# A nanobody interface on ribose 5-phosphate isomerase

The target was ribose 5-phosphate isomerase from Clostridiaceae.

Target sequence: MKRYFNDKEKVYSKIINMLCKYQGLSKKELLSILKDESCRYLFFLLVNKYECYDLDILKRDFPSVNKNNMKNNIKKAKEKLLLNKHIRDMYFEAEEVIDRAK

Starting nanobody, numbered sequentially along the chain: DVQLVESGGGLVQPGGSLRLSCAASGFLIFVQIMGWFRQAPGKEREFIGAINLNDGSTYYAVSEKGRFTISRDNSKNTLYLQMNSLRPEDTAVYYCAAGLPGIKLTDPSQYKYWGQGTLVTVSS

Predicted starting complex, target first:
Amino acid sequence: MKRYFNDKEKVYSKIINMLCKYQGLSKKELLSILKDESCRYLFFLLVNKYECYDLDILKRDFPSVNKNNMKNNIKKAKEKLLLNKHIRDMYFEAEEVIDRAK
Amino acid sequence: DVQLVESGGGLVQPGGSLRLSCAASGFLIFVQIMGWFRQAPGKEREFIGAINLNDGSTYYAVSEKGRFTISRDNSKNTLYLQMNSLRPEDTAVYYCAAGLPGIKLTDPSQYKYWGQGTLVTVSS
């Protein structure tokens, strides 16, 4: 069975579309919100959970992402998840919604 | 799919106290700010105060003079407004609002989600 690069890109697009739909946002508005560090880390956790945390995909929407900071971004995001109940609640709510849409 | 529902409004005598509640539900991802506004008849919505949900920091309008306190119950996604030493000029519909990152806290047009409001009447 042959795996395609677009499988990751399809999952990434689904996450974007779900977040936009449930928040009433355009993609442009969502990306503006993700300039906030806490929201961006939460988004990176979701993308990582669904196995589309990929430099080539993310760099199109997040030009500052590079090989050097990808692991550190996830490490910091996991720290926020452990330390902040509001971030944990948001993450699990998003995870539940995305899982239902599969 | 975000819903905010205020409760706790009513009639109260001058000098009295009242606690308003705002229950938040639905898809709350990226909601970082919650605020209280009020609108008296014939006036524009007036900012009362806001809380940042990530760190719990609060901001209040200067006109508050320390009479109003914002708090939240982390376990219930509920925001509170404790109002003390109420005066007739506090009579208004009180609104709970929720905002995304980067908004100007005092500008009601930048809050994306709003409740229906709860009426507070301060009268003898």
């Amino acid at each position: 069975m042959k795996r395609y690069f677009n499988d990751k890109e399809k999952v990434y697009s689904k996450i974007i579309n779900m977040l936009c739909k449930y928040q009433g946002l355009s993609k442009k508005e969502l990306l503006s919100i993700l300039k906030d560090e806490s929201c961006r880390y939460l988004f990176f956790l979701l993308v990582n959970k669904y196995e589309c945390y990929d430099l080539d995909i993310l760099k199109r929407d997040f030009p500052s992402v590079n090989k050097n900071n990808m692991k550190n971004n996830i490490k910091k995001a996991k720290e926020k998840l452990l330390l902040n109940k509001h971030i944990r609640d948001m993450y699990f709510e998003a995870e539940e919604v995305i899982d239902r849409a599969k | 799919d975000v819903q905010l529902v205020e409760s706790g409004g009513g009639l109260v005598q001058p000098g009295g106290s009242l606690r308003l509640s705002c229950a938040a539900s639905g898809f709350l991802i990226f909601v970082q700010i919650m605020g209280w506004f009020r609108q008296a008849p014939g006036k524009e919505r007036e900012f009362i105060g806001a809380i940042n949900l990530n760190d719990g920091s609060t901001y209040y309008a200067v006109s508050e003079k320390g009479r109003f306190t914002i708090s939240r119950d982390n376990s219930k996604n509920t925001l509170y407004l404790q109002m003390n030493s109420l005066r007739p000029e506090d009579t208004a519909v009180y609104y709970c609002a929720a905002g995304l990152p980067g908004i100007k806290l005092t500008d009601p047009s930048q809050y994306k989600y709003w409740g229906q409001g709860t009426l507070v009447t301060v009268s003898s």

All structures and binding effects described here were computed, and confirming them would take experiments.

## CDR1 and its neighbor CDR2

Trial 1 changed the binder's L to D at position 28 and N to L at position 54. Both original residues made backbone hydrogen bonds, L28 to target E93 and N54 to target N84. The predicted effect was strongly negative, and the starting design remained the current lead. The variant could not be placed reliably. An aspartate might repel E93, and leucine lacks asparagine's polar tip, but neither mutation was isolated.

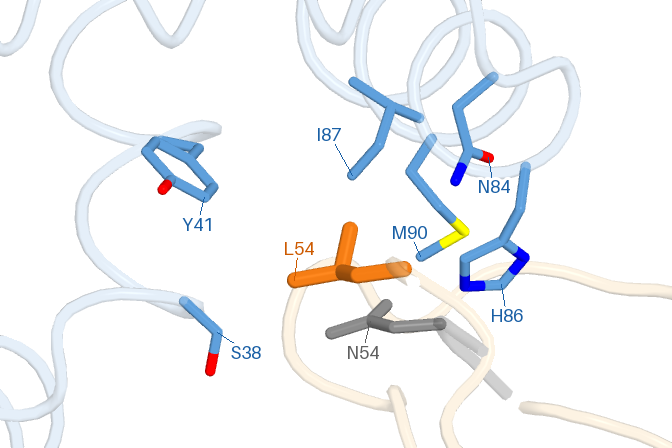
N to L at position 54 near target S38 and N84, with the old side chain gray, the new one orange and target residues blue. These views use one predicted model apiece and draw its polar contacts as dashes; some don't hold up in repeat predictions, and the text doesn't count them.

Trial 2 changed Q to M at position 32, where the glutamine had hydrogen-bonded to target D36. The modelled interface improved, and this variant became the current lead. M32 lay against target C39 and M90, and binder N54 gained a hydrogen bond to target N84, although binder F27 and I29 lost some packing. A flexible, nonpolar side chain probably suited these sulfur-containing neighbors.

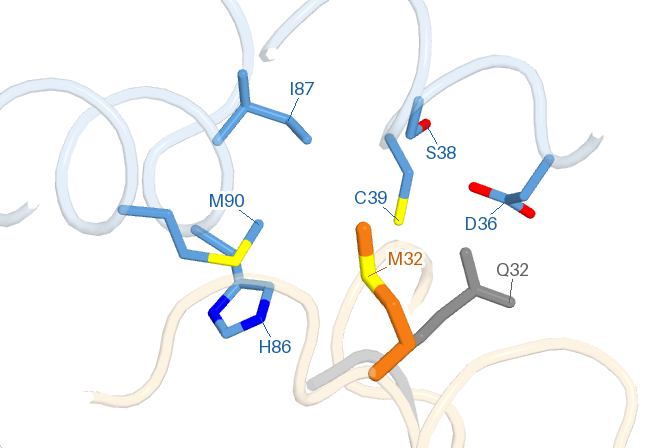
Q to M at position 32, beside target D36, C39 and M90.

Trial 3 combined I to V at position 29 with N to G at position 54. I29 had touched target L19, M90, E93 and A94 and bonded through its backbone to Q23, while N54 had hydrogen-bonded to target S38 and N84. The pair was strongly disfavored by the calculation. No dependable bound structure emerged, leaving either reduced packing or the missing asparagine side chain as a possible cause.

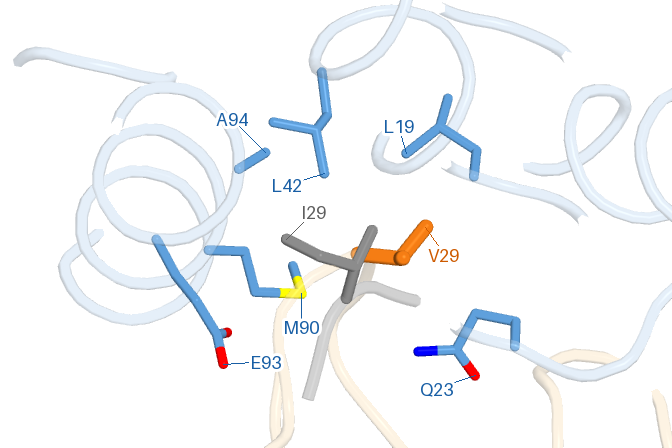
I to V at position 29, overlaid on the earlier pose among target L19, M90 and A94.

Trial 4 changed M to Y at position 32, replacing the side chain that rested on target C39 and M90. The result was a poorer predicted binder. Y32 kept only M90, and despite some new packing elsewhere, binder L28, F30 and N54 each lost an interaction. The rigid ring may have nudged the surrounding loops out of position.

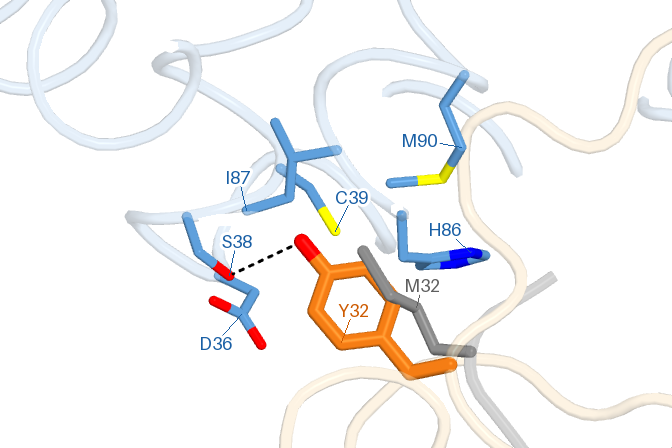
M to Y at position 32, near target C39, H86 and M90.

## CDR3 and CDR1 around target Q23 and C39

Trial 5 changed M to L at position 32 and Y to H at position 113. M32 had contacted target C39 and M90, and Y113 had hydrogen-bonded to both the backbone and side chain of target Q23. The modelled interface deteriorated. L32 retained methionine's partners, whereas H113 made no lasting contact. Histidine may have been too short to reach Q23, though the leucine could also have contributed.

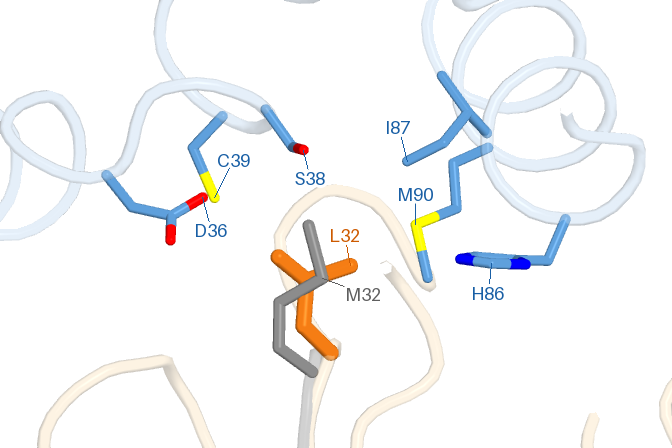
M to L at position 32, with target S38, C39 and M90.

Trial 6 paired P to Y at position 101 with Y to S at position 113. The proline had sat against target I33, D36 and C39, and the tyrosine had bonded to target Q23. These mutations were expected to reduce affinity sharply. Y101 held only D36, S113 had no steady partner, and binder K112 shifted its hydrogen bond from target G24 to Q23. Disturbing two parts of CDR3 probably loosened its hold.

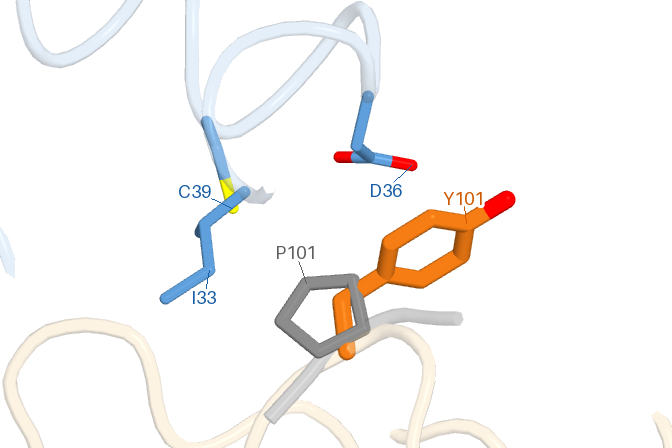
P to Y at position 101, facing target I33, D36 and C39.

Trial 7 changed M to V at position 32, again at the contact with target C39 and M90. The predicted effect was about neutral, and the current lead kept methionine. V32 reached only M90, while binder N54 traded side-chain hydrogen bonds for packing against target S38. A small nonpolar residue apparently sufficed here.

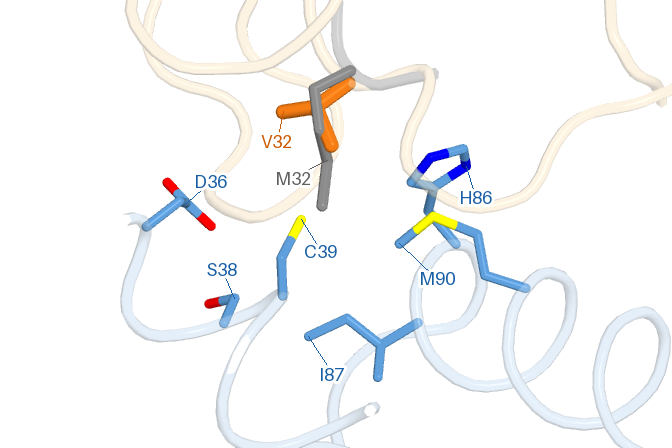
M to V at position 32, near target S38, C39 and M90.

Trial 8 changed F to L at position 27 and I to Y at position 29. F27 had lain against target Y22, E93 and V97, and I29 against target L19, M90, E93 and A94; both backbones bonded to Q23. The calculation strongly disfavored the variant and gave no trustworthy placement. Removing one aromatic ring while crowding another between the target's helices may have spoiled the fit of CDR1.

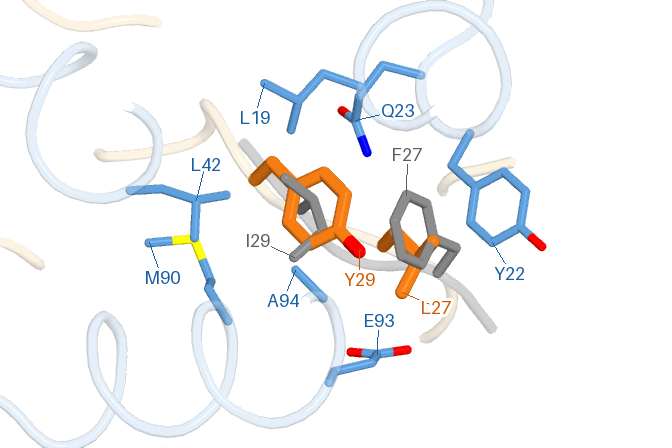
F to L at position 27 and I to Y at position 29, among target L19, Y22 and E93.

Trial 9 changed L to A at position 28 and K to H at position 112. L28 had made a backbone hydrogen bond to target E93, and K112 had touched target G24 and bonded to its backbone. Predicted binding was essentially unchanged, and neither mutation was kept. Neither new residue held a steady contact, but binder I29 gained packing against target Q23 and L42. The old side chains may have mattered little, or that packing compensated.

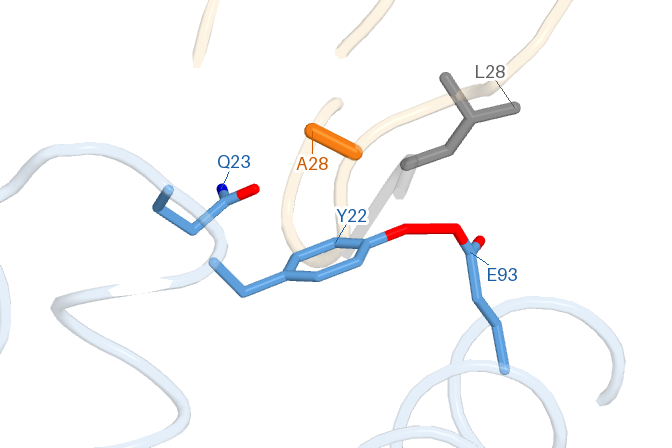
L to A at position 28, beside target Y22, Q23 and E93.

## The middle of CDR1 and its flanking contacts

Trial 10 changed M to L at position 32 alone, at the patch formed by target C39 and M90. The predicted effect was negative, so leucine could account for at least part of trial 5. L32 kept both partners, and binder F27 and I29 even gained packing. The contacts did not explain this result; perhaps leucine's branched end fitted less comfortably than either methionine or the shorter valine.

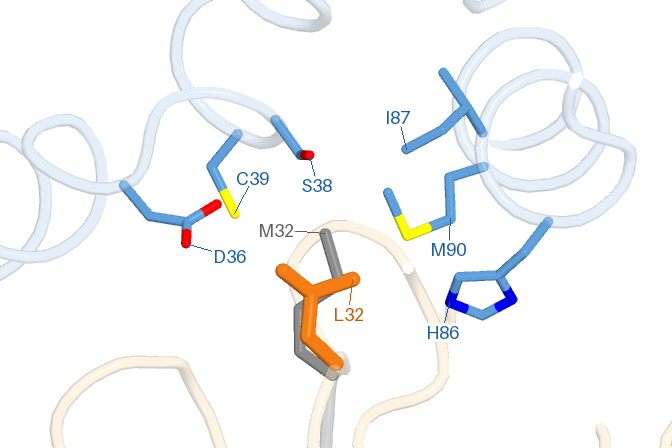
M to L at position 32, alongside target C39, I87 and M90.

Trial 11 changed V to F at position 31 and N to S at position 54. The V31 backbone had bonded to target H86, and N54 to target S38 and N84. This variant was a poorer predicted binder. F31 only grazed target Q23, H86 and M90, and S54 kept just the S38 bond. The ring may have been too bulky, or the serine too short to span both partners.

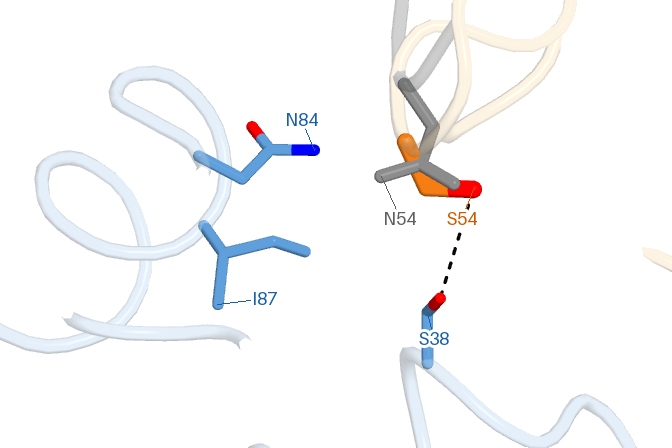
N to S at position 54, near target S38, N84 and I87.

Trial 12 changed F to Y at position 30 and Y to N at position 113. F30 had nestled among target L19, L30, I33, L34, C39 and L42, while Y113 bonded to target Q23. The predicted effect was strongly negative, with no reliable binding geometry. Burying a hydroxyl in such an oily pocket is usually costly, but losing the reach of Y113 offered another explanation.

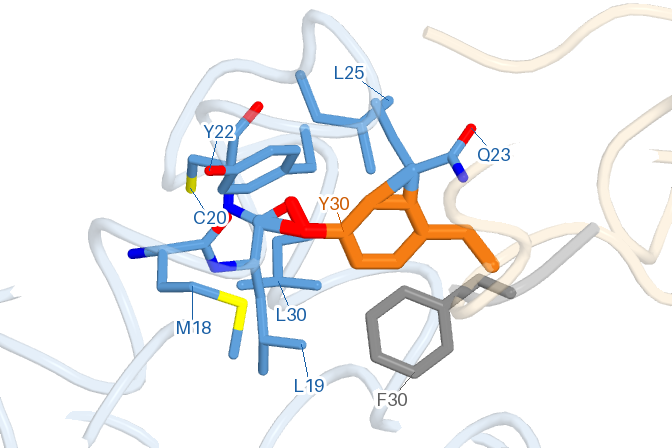
F to Y at position 30, with target L19, L25 and L30.

Trial 13 joined M to H at position 32 with N to S at position 54. The methionine had touched target C39 and M90, and the asparagine had bonded to target S38 and N84. The modelled interface deteriorated severely. Both new residues merely brushed the target, and binder I29 and V31 lost their backbone hydrogen bonds. A polar ring on a nonpolar patch may have compounded a weaker CDR2 contact.

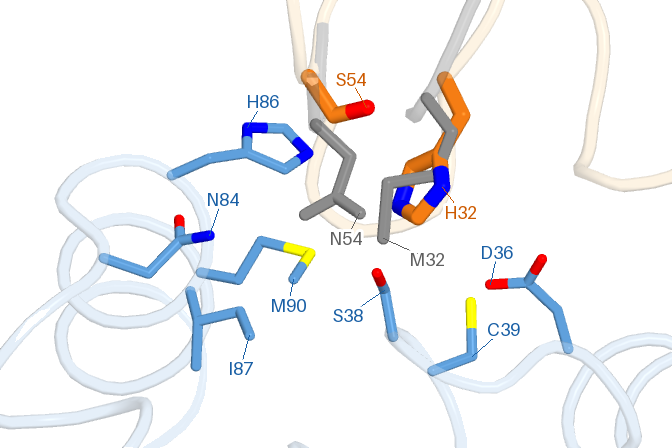
M to H at position 32 and N to S at position 54, near target C39, N84 and M90.

Trial 14 changed only V to S at position 31, whose backbone had hydrogen-bonded to target H86. The mutation was expected to reduce affinity greatly, and the complex could not be modelled with confidence. Serine can make the same backbone bond, so that contact alone did not explain the loss. Together with trial 11, this suggested that a compact, nonpolar side chain helped hold the loop in shape.

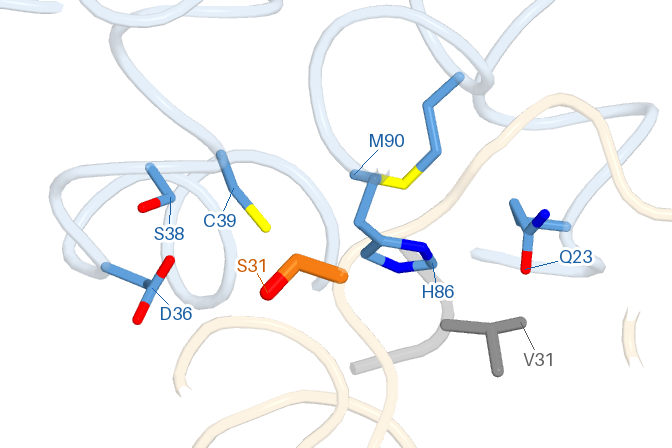
V to S at position 31, overlaid on the earlier pose near target H86 and M90.

## The loops facing target L19, Y22 and E93

Trial 15 changed I to Y at position 29 and Y to Q at position 113. I29 had contacted target L19, M90, E93 and A94, and both residues had bonded to target Q23. The result was a far poorer predicted binder. Y29 reached target L42 and L46, but binder F30 lost its contact with L42, and Q113 found no stable partner. The large ring may have crowded F30, although the lost Y113 bonds could equally have been responsible.

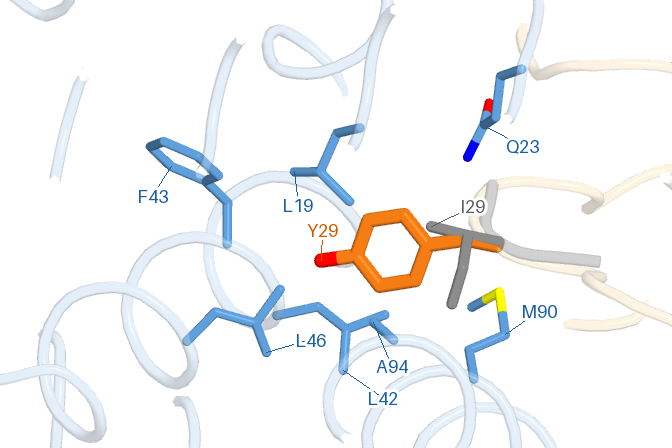
I to Y at position 29, among target L19, L42 and L46.

Trial 16 changed I to V at position 29 and L to I at position 53. I29 had occupied that same site between target L19 and A94, and L53 had leaned on target H86. The pair was favored by the calculation, and both mutations entered the current lead. V29 gave up L19 but kept its other partners, and I53 still touched H86. These contacts revealed no clear source for the gain. Valine's acceptability here did suggest that glycine at position 54 had been the greater problem in trial 3.

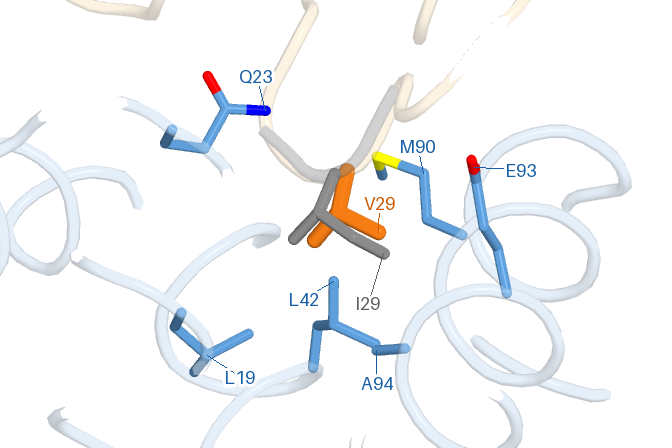
I to V at position 29, beside target L19, M90, E93 and A94.

Trial 17 changed F to Y at position 27 and L to Y at position 28. F27 had rested against target Y22, Q23, E93 and V97, and the L28 backbone had bonded to E93. The modelled interface deteriorated markedly. Both tyrosines made only glancing contact, and binder K112 lost its packing against target G24. The added bulk and hydroxyls probably kept this stretch from settling, though their separate effects remained unknown.

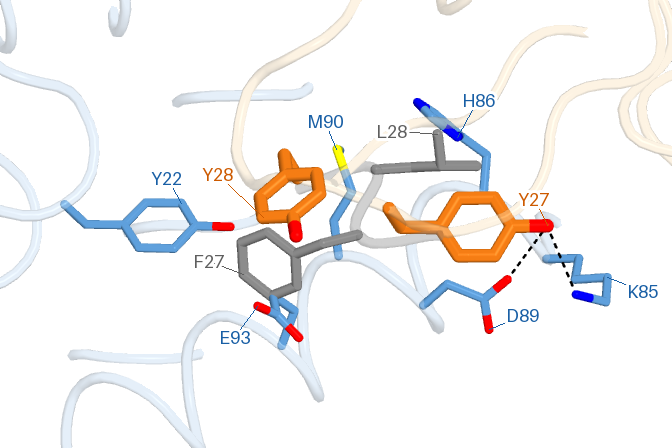
F to Y at position 27 and L to Y at position 28 near target Y22 and E93, with the old binder overlaid on the new pose.

## The surfaces around target Y22 and I33

Trial 18 changed G to K at position 26 and L to F at position 100. G26 had only skimmed target E93, and L100 had contacted target L25 and I33. Together the mutations were expected to enhance affinity, and the variant became the current lead. K26 lay along target Y22 and hydrogen-bonded to its backbone, while F100 kept leucine's partners. Binder F27 moved its packing toward target D89 and M90 and its backbone bond to Y22. The lysine's reach, the ring's broader nonpolar face, or both may have helped.

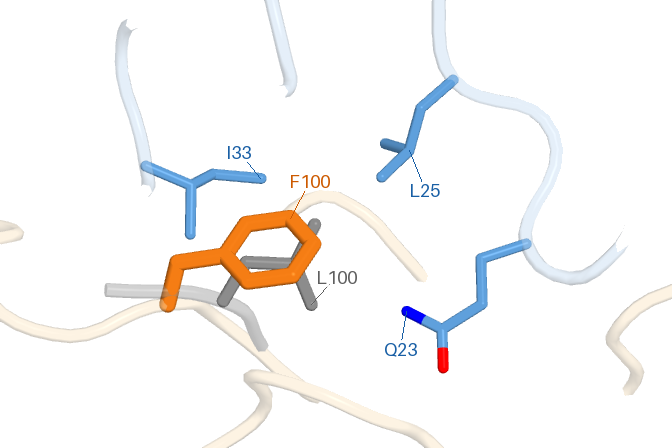
L to F at position 100, next to target Q23, L25 and I33.

Trial 19 changed P to A at position 101, where proline had touched target D36 and C39. The calculation showed no clear preference, so proline stayed. A101 retained only D36, while binder M32 picked up contact with C39, possibly offsetting the loss.

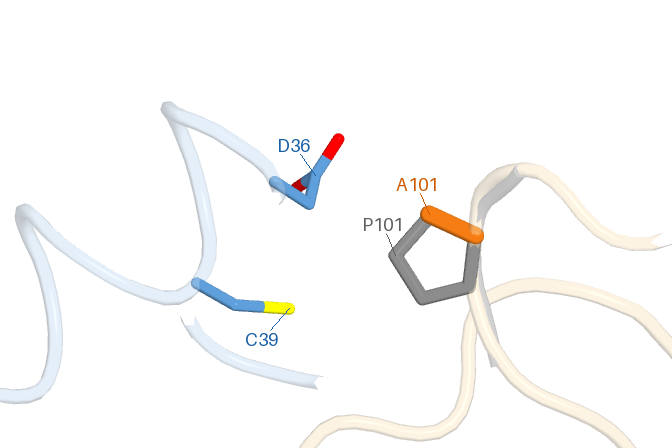
P to A at position 101, beside target D36 and C39.

## The interface as a whole

The best design came from trial 18 and was a far better predicted binder than the start, with a confidently modelled interface. It carried G to K at position 26, I to V at position 29, Q to M at position 32, L to I at position 53 and L to F at position 100.

Final sequence: DVQLVESGGGLVQPGGSLRLSCAASKFLVFVMIMGWFRQAPGKEREFIGAININDGSTYYAVSEKGRFTISRDNSKNTLYLQMNSLRPEDTAVYYCAAGFPGIKLTDPSQYKYWGQGTLVTVSS

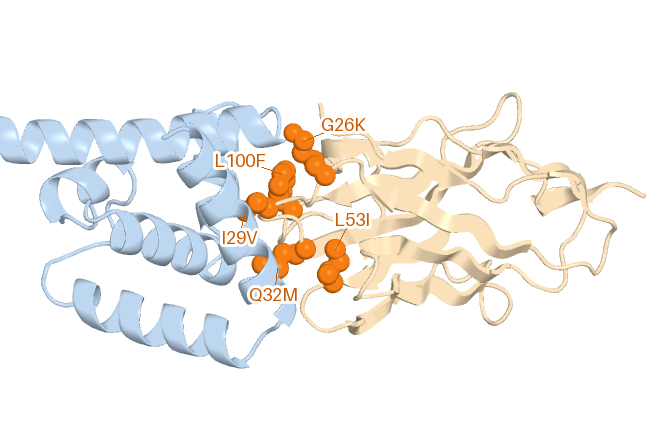
The final complex, with the target pale blue, the binder pale orange and side chains that differ from the start as orange spheres.

The predictions favored a nonpolar CDR1 core: F30 in the target's hydrophobic pocket, F27 beside it, and compact branched residues at positions 29 and 31, whose backbones bonded to target Q23 and H86. Position 32 did best with methionine or valine, although M32 had no steady target contact in the final model.

Around that core, the calculations preferred binder N54 and Y113 for hydrogen bonds to target N84 and Q23, with nonpolar residues at positions 53 and 100. K26 and F100 were favored as a pair, as were V29 and I53. Binder positions 28, 101 and 112 tolerated some substitutions.

The predictions argued most directly against serine at position 31 and leucine or tyrosine at position 32. Evidence from combined mutations also weighed against replacing N54 or Y113, or putting tyrosine anywhere from position 27 to 30.